# Designing a nanobody against a PepSY domain-containing protein

The target is a PepSY domain-containing protein from Colwelliaceae: MMIVKTKYGQASNTKSISAQQAARIVKNKFGGKVLKVNNSGSKKNPSYRVKLLKDNGHVISVNVDAQTGRISG

The starting nanobody, numbered sequentially along its chain, is: QVQLVESGGGSVQAGGSLRLSCAASGYTYSIYLMAWFRQAPGKGDERVAVINTDVGVTNYADSVKGRFTISQDNAKNTVYLQMNSLKPEDTALYYCASDEVDPSGRVYTNWGQGTQVTVSS

Modelled complex:
């Protein structure tokens, strides 16, 4: 296959996702309770860092792309 | 094993419309994000449109804003790309992608094979 795929999640500088939506995305995928949402990333690739307490007592943090809602570690 | 199957491609004259479909099946975890990409001959890939199916938020490439609309069906198994006011520069192989995320936060990206769109003058 000669198709060259771009990086998934490449986005413009304009935010489309609110902090509240980022929290909802993470809660929908992992359950538990969202503890904190911080702005993160760069001007060219804005994101949120979402901290979540899972039902099993473990705490995880994940990034959510501010333009698409894409989750990454 | 995830399968993404695109359909709806074809030939159309400039100014015309086409509707692409991408049907997803076989995923282990819930899909929450789907996207359309395109590759024109001699050019790199371009992300055309994204929909976050959990919150319904969309994002578009500047080159297609106002002309293309991404949407999903009620069952969220299929996403569409409505392409209006087509131009010759929209000629490309259009393919979809989807993300799954596992309980530990690991992301898996799945790719379709693509459907050809050809826009003639």
């Amino acid at each position: 296959m000669m198709i060259v795929k771009t990086k998934y999640g490449q986005a413009s500088n304009t935010k489309s996702i609110s902090a509240q939506q980022a929290a909802r995305i993470v809660k929908n995928k992992f359950g538990g309770k969202v503890l904190k949402v911080n702005n993160s990333g760069s001007k060219k690739n804005p994101s949120y860092r979402v901290k979540l307490l899972k039902d099993n007592g473990h705490v995880i943090s994940v990034n959510v792309d501010a333009q698409t809602g894409r989750i990454s570690g | 094993q995830v399968q993404l199957v695109e359909s709806g491609g074809g030939s159309v004259q400039a100014g015309g419309s086409l509707r692409l479909s991408c049907a997803a099946s076989g995923y282990t975890y819930s899909i929450y994000l789907m996207a359309w990409f395109r590759q024109a001959p001699g050019k790199g890939d371009e992300r055309v449109a994204v929909i976050n199916t959990d919150v319904g938020v969309t994002n578009y490439a500047d080159s297609v804003k106002g002309r293309f609309t991404i949407s999903q069906d009620n069952a969220k198994n299929t996403v569409y790309l409505q392409m209006n006011s087509l131009k010759p520069e929209d000629t490309a192989l259009y393919y979809c992608a989807s993300d799954e995320v596992d309980p530990s936060g690991r992301v898996y990206t799945n790719w379709g094979q693509g459907t050809q769109v050809t826009v003639s003058s």

All structures and outcomes here are computed rather than measured, so real binding may differ.

## 1. Ile31Val/Leu33Arg/Ala97Gly/Ser98Gly

Binder Leu33 rests against target Tyr8, Thr68 and Arg70, and binder Ala97 shares that tyrosine. Binder Ile31 and Ser98 graze target Lys29 and Tyr8, respectively. Do these substitutions help or harm binding?

Prediction: They harm it. No reliable pose emerges, perhaps because the new arginine repels target Arg70 while the glycines loosen CDR3. The starting design remains the running best.

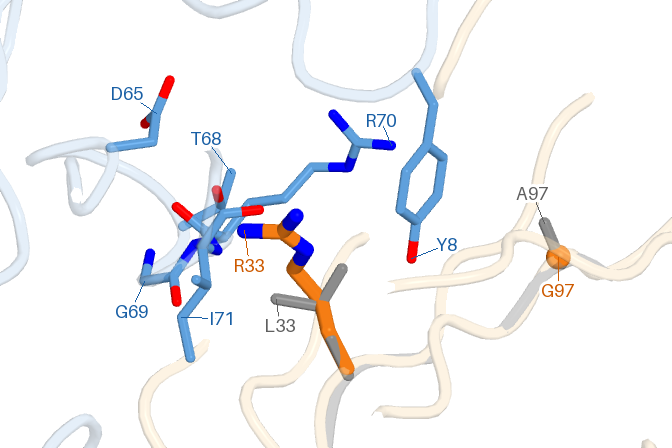
Leu33Arg/Ala97Gly laid onto the earlier pose, with old side chains gray, new ones orange, and target residues, including Tyr8 and Arg70, blue. The close-ups each come from a single predicted structure, whose polar contacts are dashed; a bond that most other predictions lack is treated as absent in the text.

## 2. Ile31Leu/Tyr32Glu/Ser98Arg/Thr109Val

Binder Tyr32 lies against target Lys29, Arg70 and Ile71, hydrogen-bonding to the isoleucine's backbone. Binder Thr109 touches target Tyr8 and bonds to Arg70; binder Ile31 and Ser98 are marginal. Would you regret ordering this variant?

Prediction: Probably; modelled binding worsens. Placement becomes uncertain, possibly because glutamate cannot replace the ring and valine lacks threonine's hydroxyl.

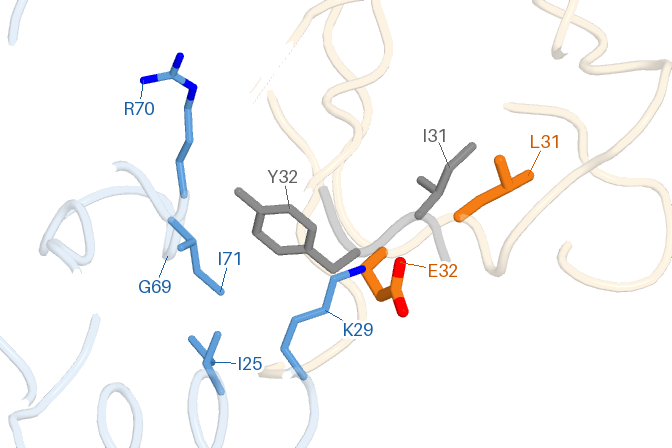
Tyr32Glu/Ile31Leu near target Lys29, Arg70 and Ile71.

## 3. Ser30Glu/Tyr32Val

In CDR1, Ser30 hydrogen-bonds to target Lys29, which binder Tyr32 also touches. Is this variant tighter or looser than the running best?

Prediction: Looser, with no dependable pose. Glutamate could in principle pair with lysine, but valine is probably too short to replace tyrosine.

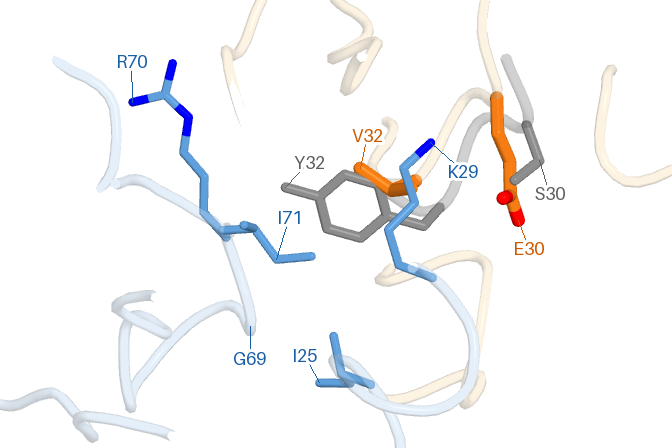
Tyr32Val/Ser30Glu near target Lys29 and Ile71.

## 4. Tyr32Phe/Ala35Ser/Asp102Glu/Pro103Leu

Binder Tyr32 bonds to target Ile71, and binder Ala35 meets target Tyr8. In CDR3, Asp102 grazes target Phe30, while Pro103's backbone bonds to target Lys54. Does this combination help or harm?

Prediction: It harms binding, leaving the pose unresolved. Phenylalanine keeps the ring without the hydroxyl, so that hydrogen bond may matter, although the other substitutions could be responsible.

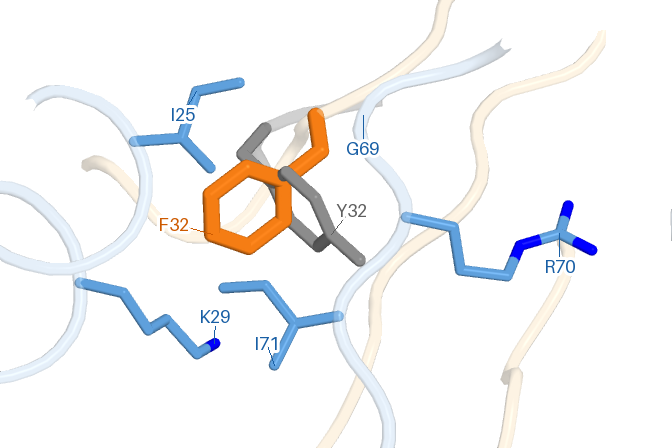
Tyr32Phe near target Lys29, Arg70 and Ile71.

## 5. Tyr32Val/Asp102Trp

Binder Tyr32 spans target Lys29 and Ile71, whereas binder Asp102 hardly reaches target Phe30. Is this an order you would regret?

Prediction: Probably; computed binding weakens. The nanobody has no clear placement, suggesting that a new ring in CDR3 cannot make up for the one removed from CDR1.

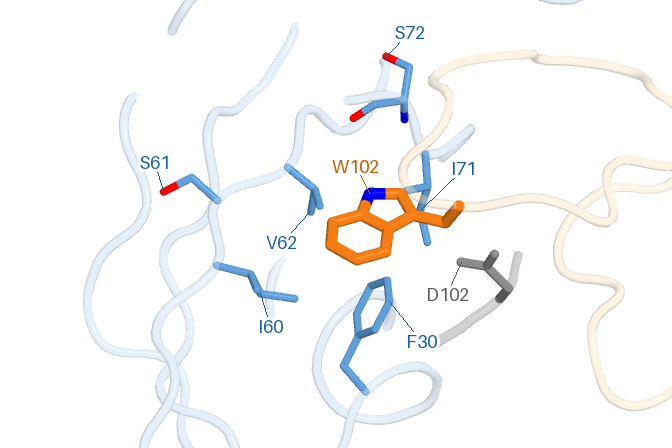
Asp102Trp laid onto the earlier pose, near target Phe30, Ile60 and Val62.

## 6. Tyr32Glu/Met34Ile

Binder Tyr32 bonds to target Ile71; binder Met34 has no consistent target contact. Tighter or looser?

Prediction: Looser, without a trustworthy pose. Losing the tyrosine is the simplest explanation, though no variant changes it alone.

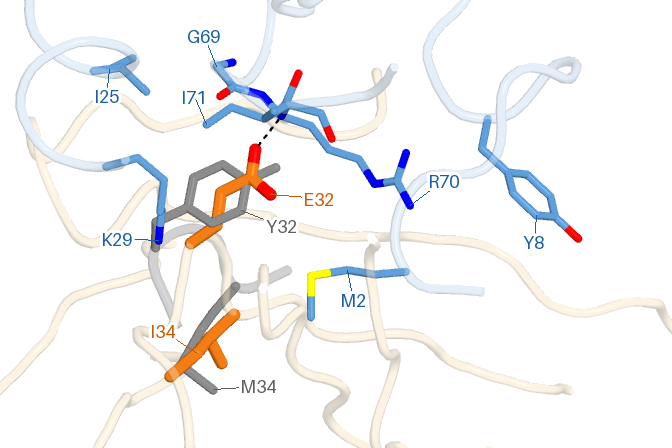
Tyr32Glu/Met34Ile with target Tyr8, Lys29 and Ile71.

## 7. Asp54Ile/Gly105Phe

Asp54 in CDR2 skims target Ile25, Asn28 and Lys29, and Gly105 in CDR3 just reaches target Phe30. Does this pair help or harm binding?

Prediction: It helps greatly, and becomes the running best. Binder Ile54 settles against the residues aspartate only skimmed. Binder Phe105 covers target Phe30, Lys54, Ile60 and Val62, while binder Val101 leaves target Lys29. Both substitutions plausibly bury nonpolar surface, but their contributions cannot be separated.

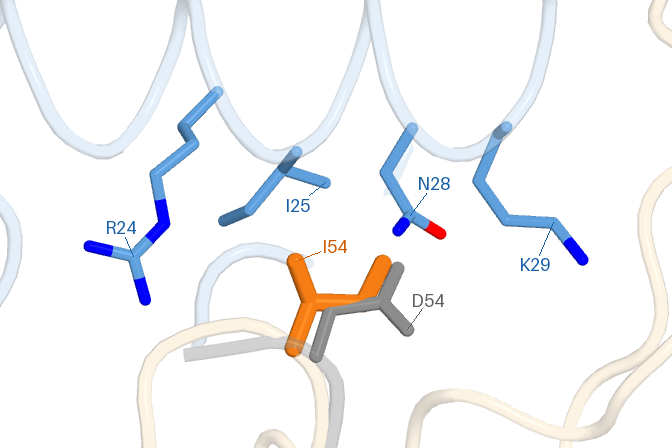
Asp54Ile near target Ile25, Asn28 and Lys29.

## 8. Ser30Glu/Val107Ile

Binder Ser30 bonds to target Lys29 through both backbone and side chain. Binder Val107 brushes target Arg70, Ile71 and Ser72. Would you regret ordering this pair?

Prediction: Probably; expected binding is far worse, and the pose is uncertain. Glutamate may be too long to reproduce serine's bonding, though the isoleucine could also interfere.

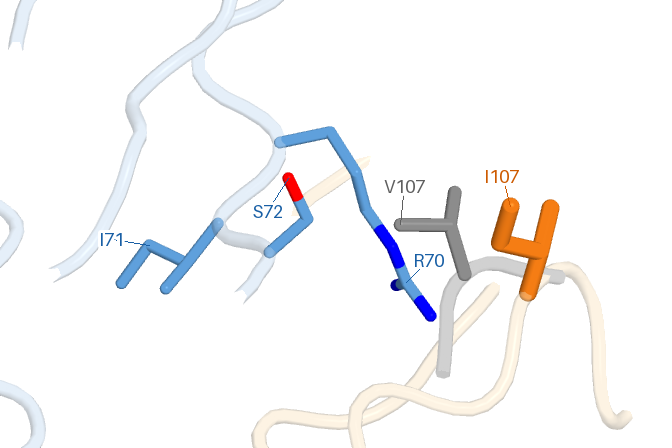
Val107Ile near target Arg70, Ile71 and Ser72.

## 9. Leu33Tyr/Ile54Phe

Binder Leu33 touches target Thr68 and Arg70; binder Ile54 sits on the target helix at Ile25, Asn28 and Lys29. Is the variant tighter or looser?

Prediction: Much looser, with no convincing placement. Either ring may be too bulky for the space it inherits.

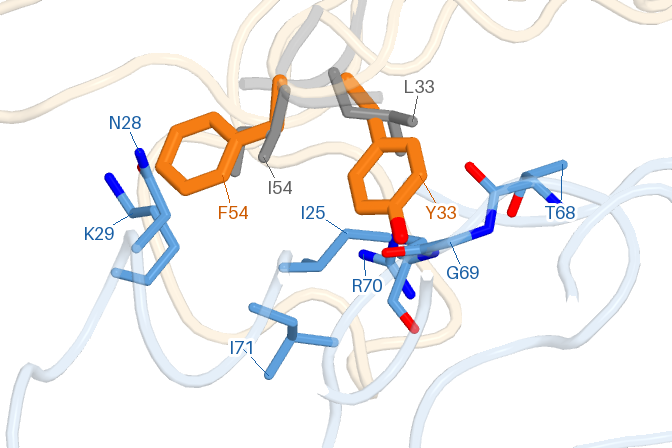
Ile54Phe/Leu33Tyr laid onto the earlier pose, near target Ile25, Lys29 and Arg70.

## 10. Val50Leu/Phe105Gly/Val107Tyr/Tyr108Thr

Binder Val50 touches target Thr68, and binder Phe105 covers the patch around target Phe30. Binder Val107 skims target Arg70 through Ser72; binder Tyr108 has no lasting contact. Do these substitutions help or harm?

Prediction: They help binding, giving a new running best. Binder Leu50 reaches target Tyr8 as well as Thr68, and binder Tyr107 lies against target Arg70 and Ser72. The restored Gly105 bonds backbone to backbone with target Gly73, while binder Thr108 makes no steady contact.

These gains apparently outweigh losing the phenylalanine's packing, along with that of binder Leu33 on target Thr68 and binder Asn52 on target Ile25. No single substitution can take the credit.

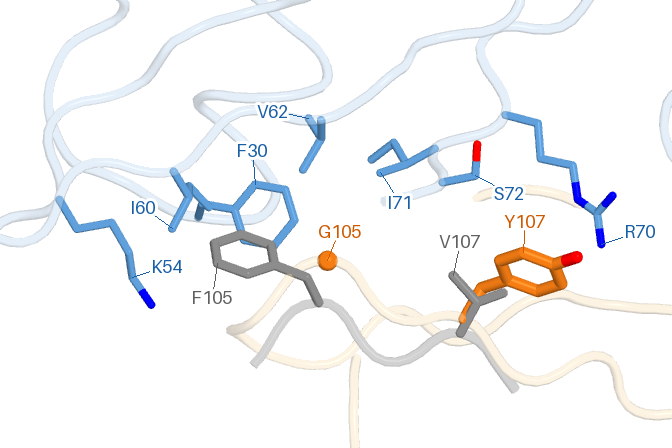
Phe105Gly/Val107Tyr near target Phe30, Arg70 and Ser72.

## 11. Leu33Ser/Val55Ile

Binder Leu33 now rests on target Tyr8 and Arg70, and binder Val55 on target Gln21 and Ile25. Would ordering this variant bring regret?

Prediction: Probably; modelled binding falls sharply. In a shifted pose, binder Ser33 hydrogen-bonds to target Tyr8, and binder Ile55 meets target Arg24, Ile25 and Asn28. Binder Tyr32 gains target Gly69 and Arg70, but both it and binder Ser30 release target Lys29. The new contacts seem a poor trade for that hold and leucine's packing.

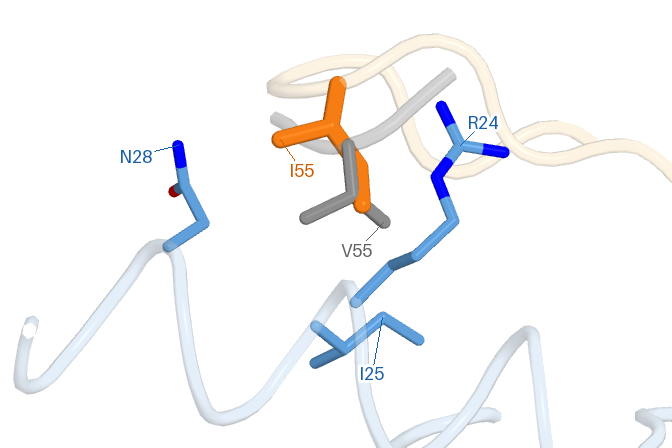
Val55Ile near target Arg24, Ile25 and Asn28, with the old binder laid onto the new pose.

## 12. Tyr32Asn/Ile54Val/Val57Thr/Tyr107Asp

Binder Tyr32 and Ile54 both touch target Lys29, binder Val57 meets target Ile17, and binder Tyr107 covers target Arg70 and Ser72. Tighter or looser than the running best?

Prediction: Much looser. The pose moves, and binder Asn32 bonds to target Gly69's backbone instead of Ile71's. Binder Val54 keeps target Ile25 and Asn28 but loses Lys29, while binder Thr57 keeps target Ile17. CDR3 gains target Lys29 but releases Phe30 and Lys54. Binder Asp107 forms a salt bridge with target Arg70, apparently too little to offset the lost packing.

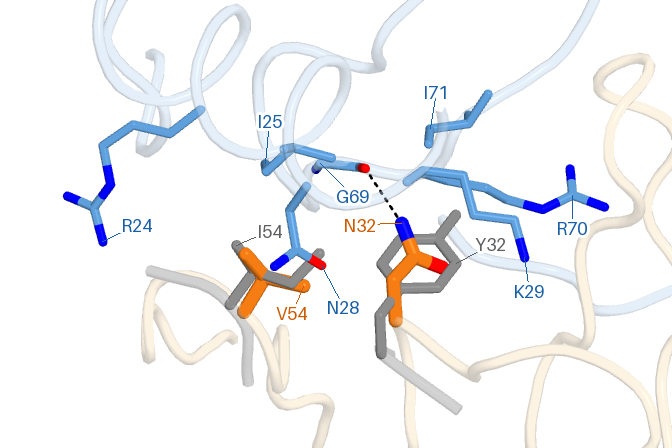
Ile54Val/Tyr32Asn near target Ile25, Lys29 and Gly69.

## 13. Leu33Tyr/Ile54Leu

Binder Leu33 contacts target Tyr8 and Arg70, while binder Ile54 lies along the target helix. Does this pair help or harm?

Prediction: It harms binding badly, and no pose is reliable. Tyrosine at binder position 33, shared with variant 9, may crowd the interface, though leucine's different branching at 54 could matter too.

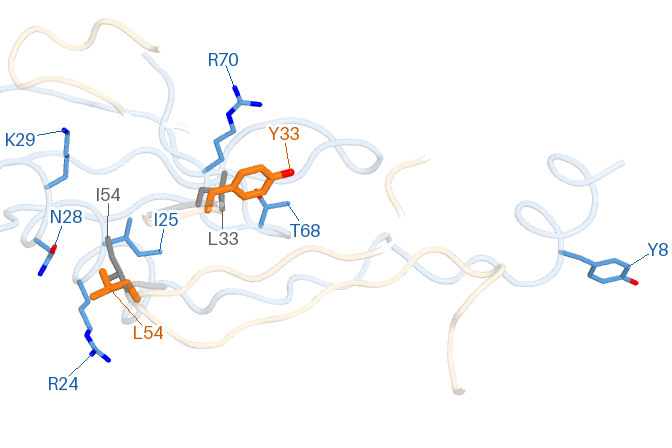
Ile54Leu/Leu33Tyr near target Tyr8, Ile25 and Arg70.

## 14. Ser30Asp/Leu50Asp/Val57Leu/Gly105Lys

Binder Ser30 and Gly105 bond to target Lys29 and Gly73, respectively. Binder Leu50 touches target Tyr8 and Thr68, and binder Val57 touches target Ile17. Would you regret this order?

Prediction: Probably; computed binding is far weaker. Binder Asp30 and Lys105 hold no steady contacts, and binder Asp50 only grazes target Thr68. Binder Leu57 adds target Lys15 and binder Tyr107 adds target Ile71, but the lost hydrogen bonds and nonpolar packing likely cost more.

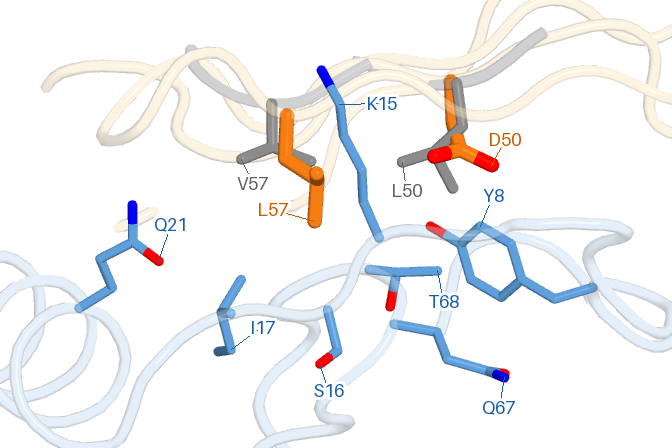
Val57Leu/Leu50Asp near target Tyr8, Lys15, Ile17 and Thr68.

## 15. Leu33Phe/Ile54Arg/Val55Pro/Asp99Phe

Binder Leu33 and Asp99 both contact target Tyr8 and Arg70, the aspartate making a salt bridge to the arginine. Binder Ile54 and Val55 share target Ile25. Is this variant tighter or looser?

Prediction: Far looser, with its placement unresolved. Plausible causes include removing the salt bridge, putting positive charge near target Lys29, and constraining CDR2 with proline.

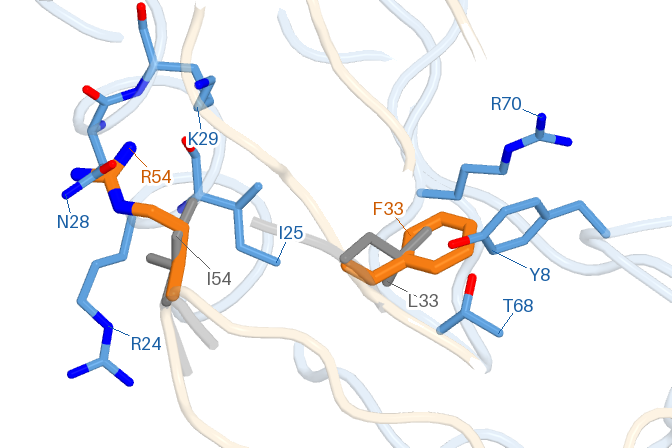
Leu33Phe/Ile54Arg laid onto the earlier pose, near target Tyr8, Lys29 and Arg70.

## 16. Tyr32Phe/Leu33Thr/Val55Ile/Asp102Gly

Binder Tyr32 bonds to target Ile71, and binder Leu33 touches target Tyr8 and Arg70. Binder Val55 meets target Gln21 and Ile25; binder Asp102 brushes target Phe30. Do these substitutions help or harm?

Prediction: They harm binding greatly, leaving no credible pose. Losing both the hydroxyl and leucine's bulk may undermine CDR1, though neither loss is isolated.

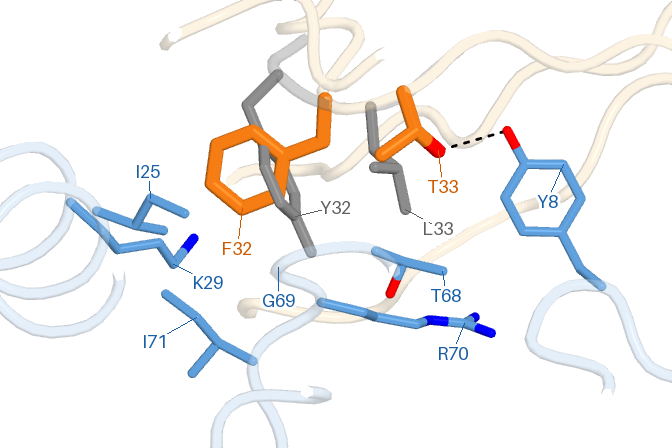
Tyr32Phe/Leu33Thr near target Tyr8, Arg70 and Ile71.

## What the target wants

The overall best is variant 10, which carries Val50Leu/Asp54Ile/Val107Tyr/Tyr108Thr relative to the start and is predicted to bind far better: QVQLVESGGGSVQAGGSLRLSCAASGYTYSIYLMAWFRQAPGKGDERVALINTIVGVTNYADSVKGRFTISQDNAKNTVYLQMNSLKPEDTALYYCASDEVDPSGRYTTNWGQGTQVTVSS

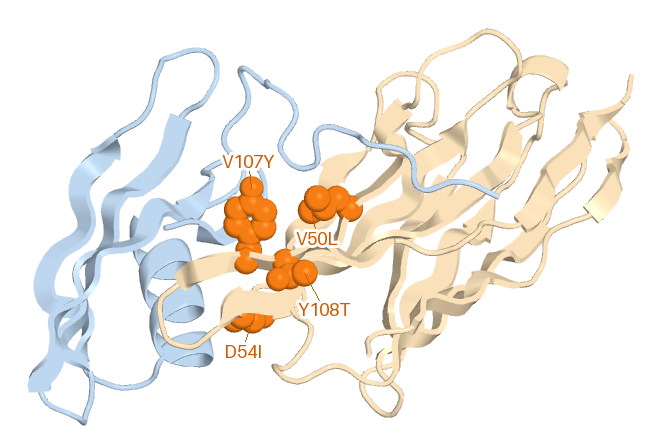
The final complex, with the target pale blue, the binder pale orange, and side chains that differ from the start as orange spheres.

The predictions favor aliphatic side chains in CDR2: Ile54 and Val55 on the target helix around Ile25, and binder Leu50 against target Tyr8 and Thr68. In CDR3, they favor surrounding target Arg70 with Tyr107's ring, Asp99's negative charge and Thr109's hydroxyl. Binder position 105 can contribute either phenylalanine's packing or glycine's backbone bond.

In CDR1, they favor keeping small, polar Ser30 for target Lys29, Tyr32's ring and hydroxyl for target Lys29 and Ile71, and medium-sized, nonpolar Leu33 for target Tyr8 and Arg70. Every variant altering one of these three fares worse.

The predictions also argue against charges at binder positions 30, 50 and 54, and against trading close packing for a new polar contact. Because every substitution comes with others, these preferences are inferences from combinations.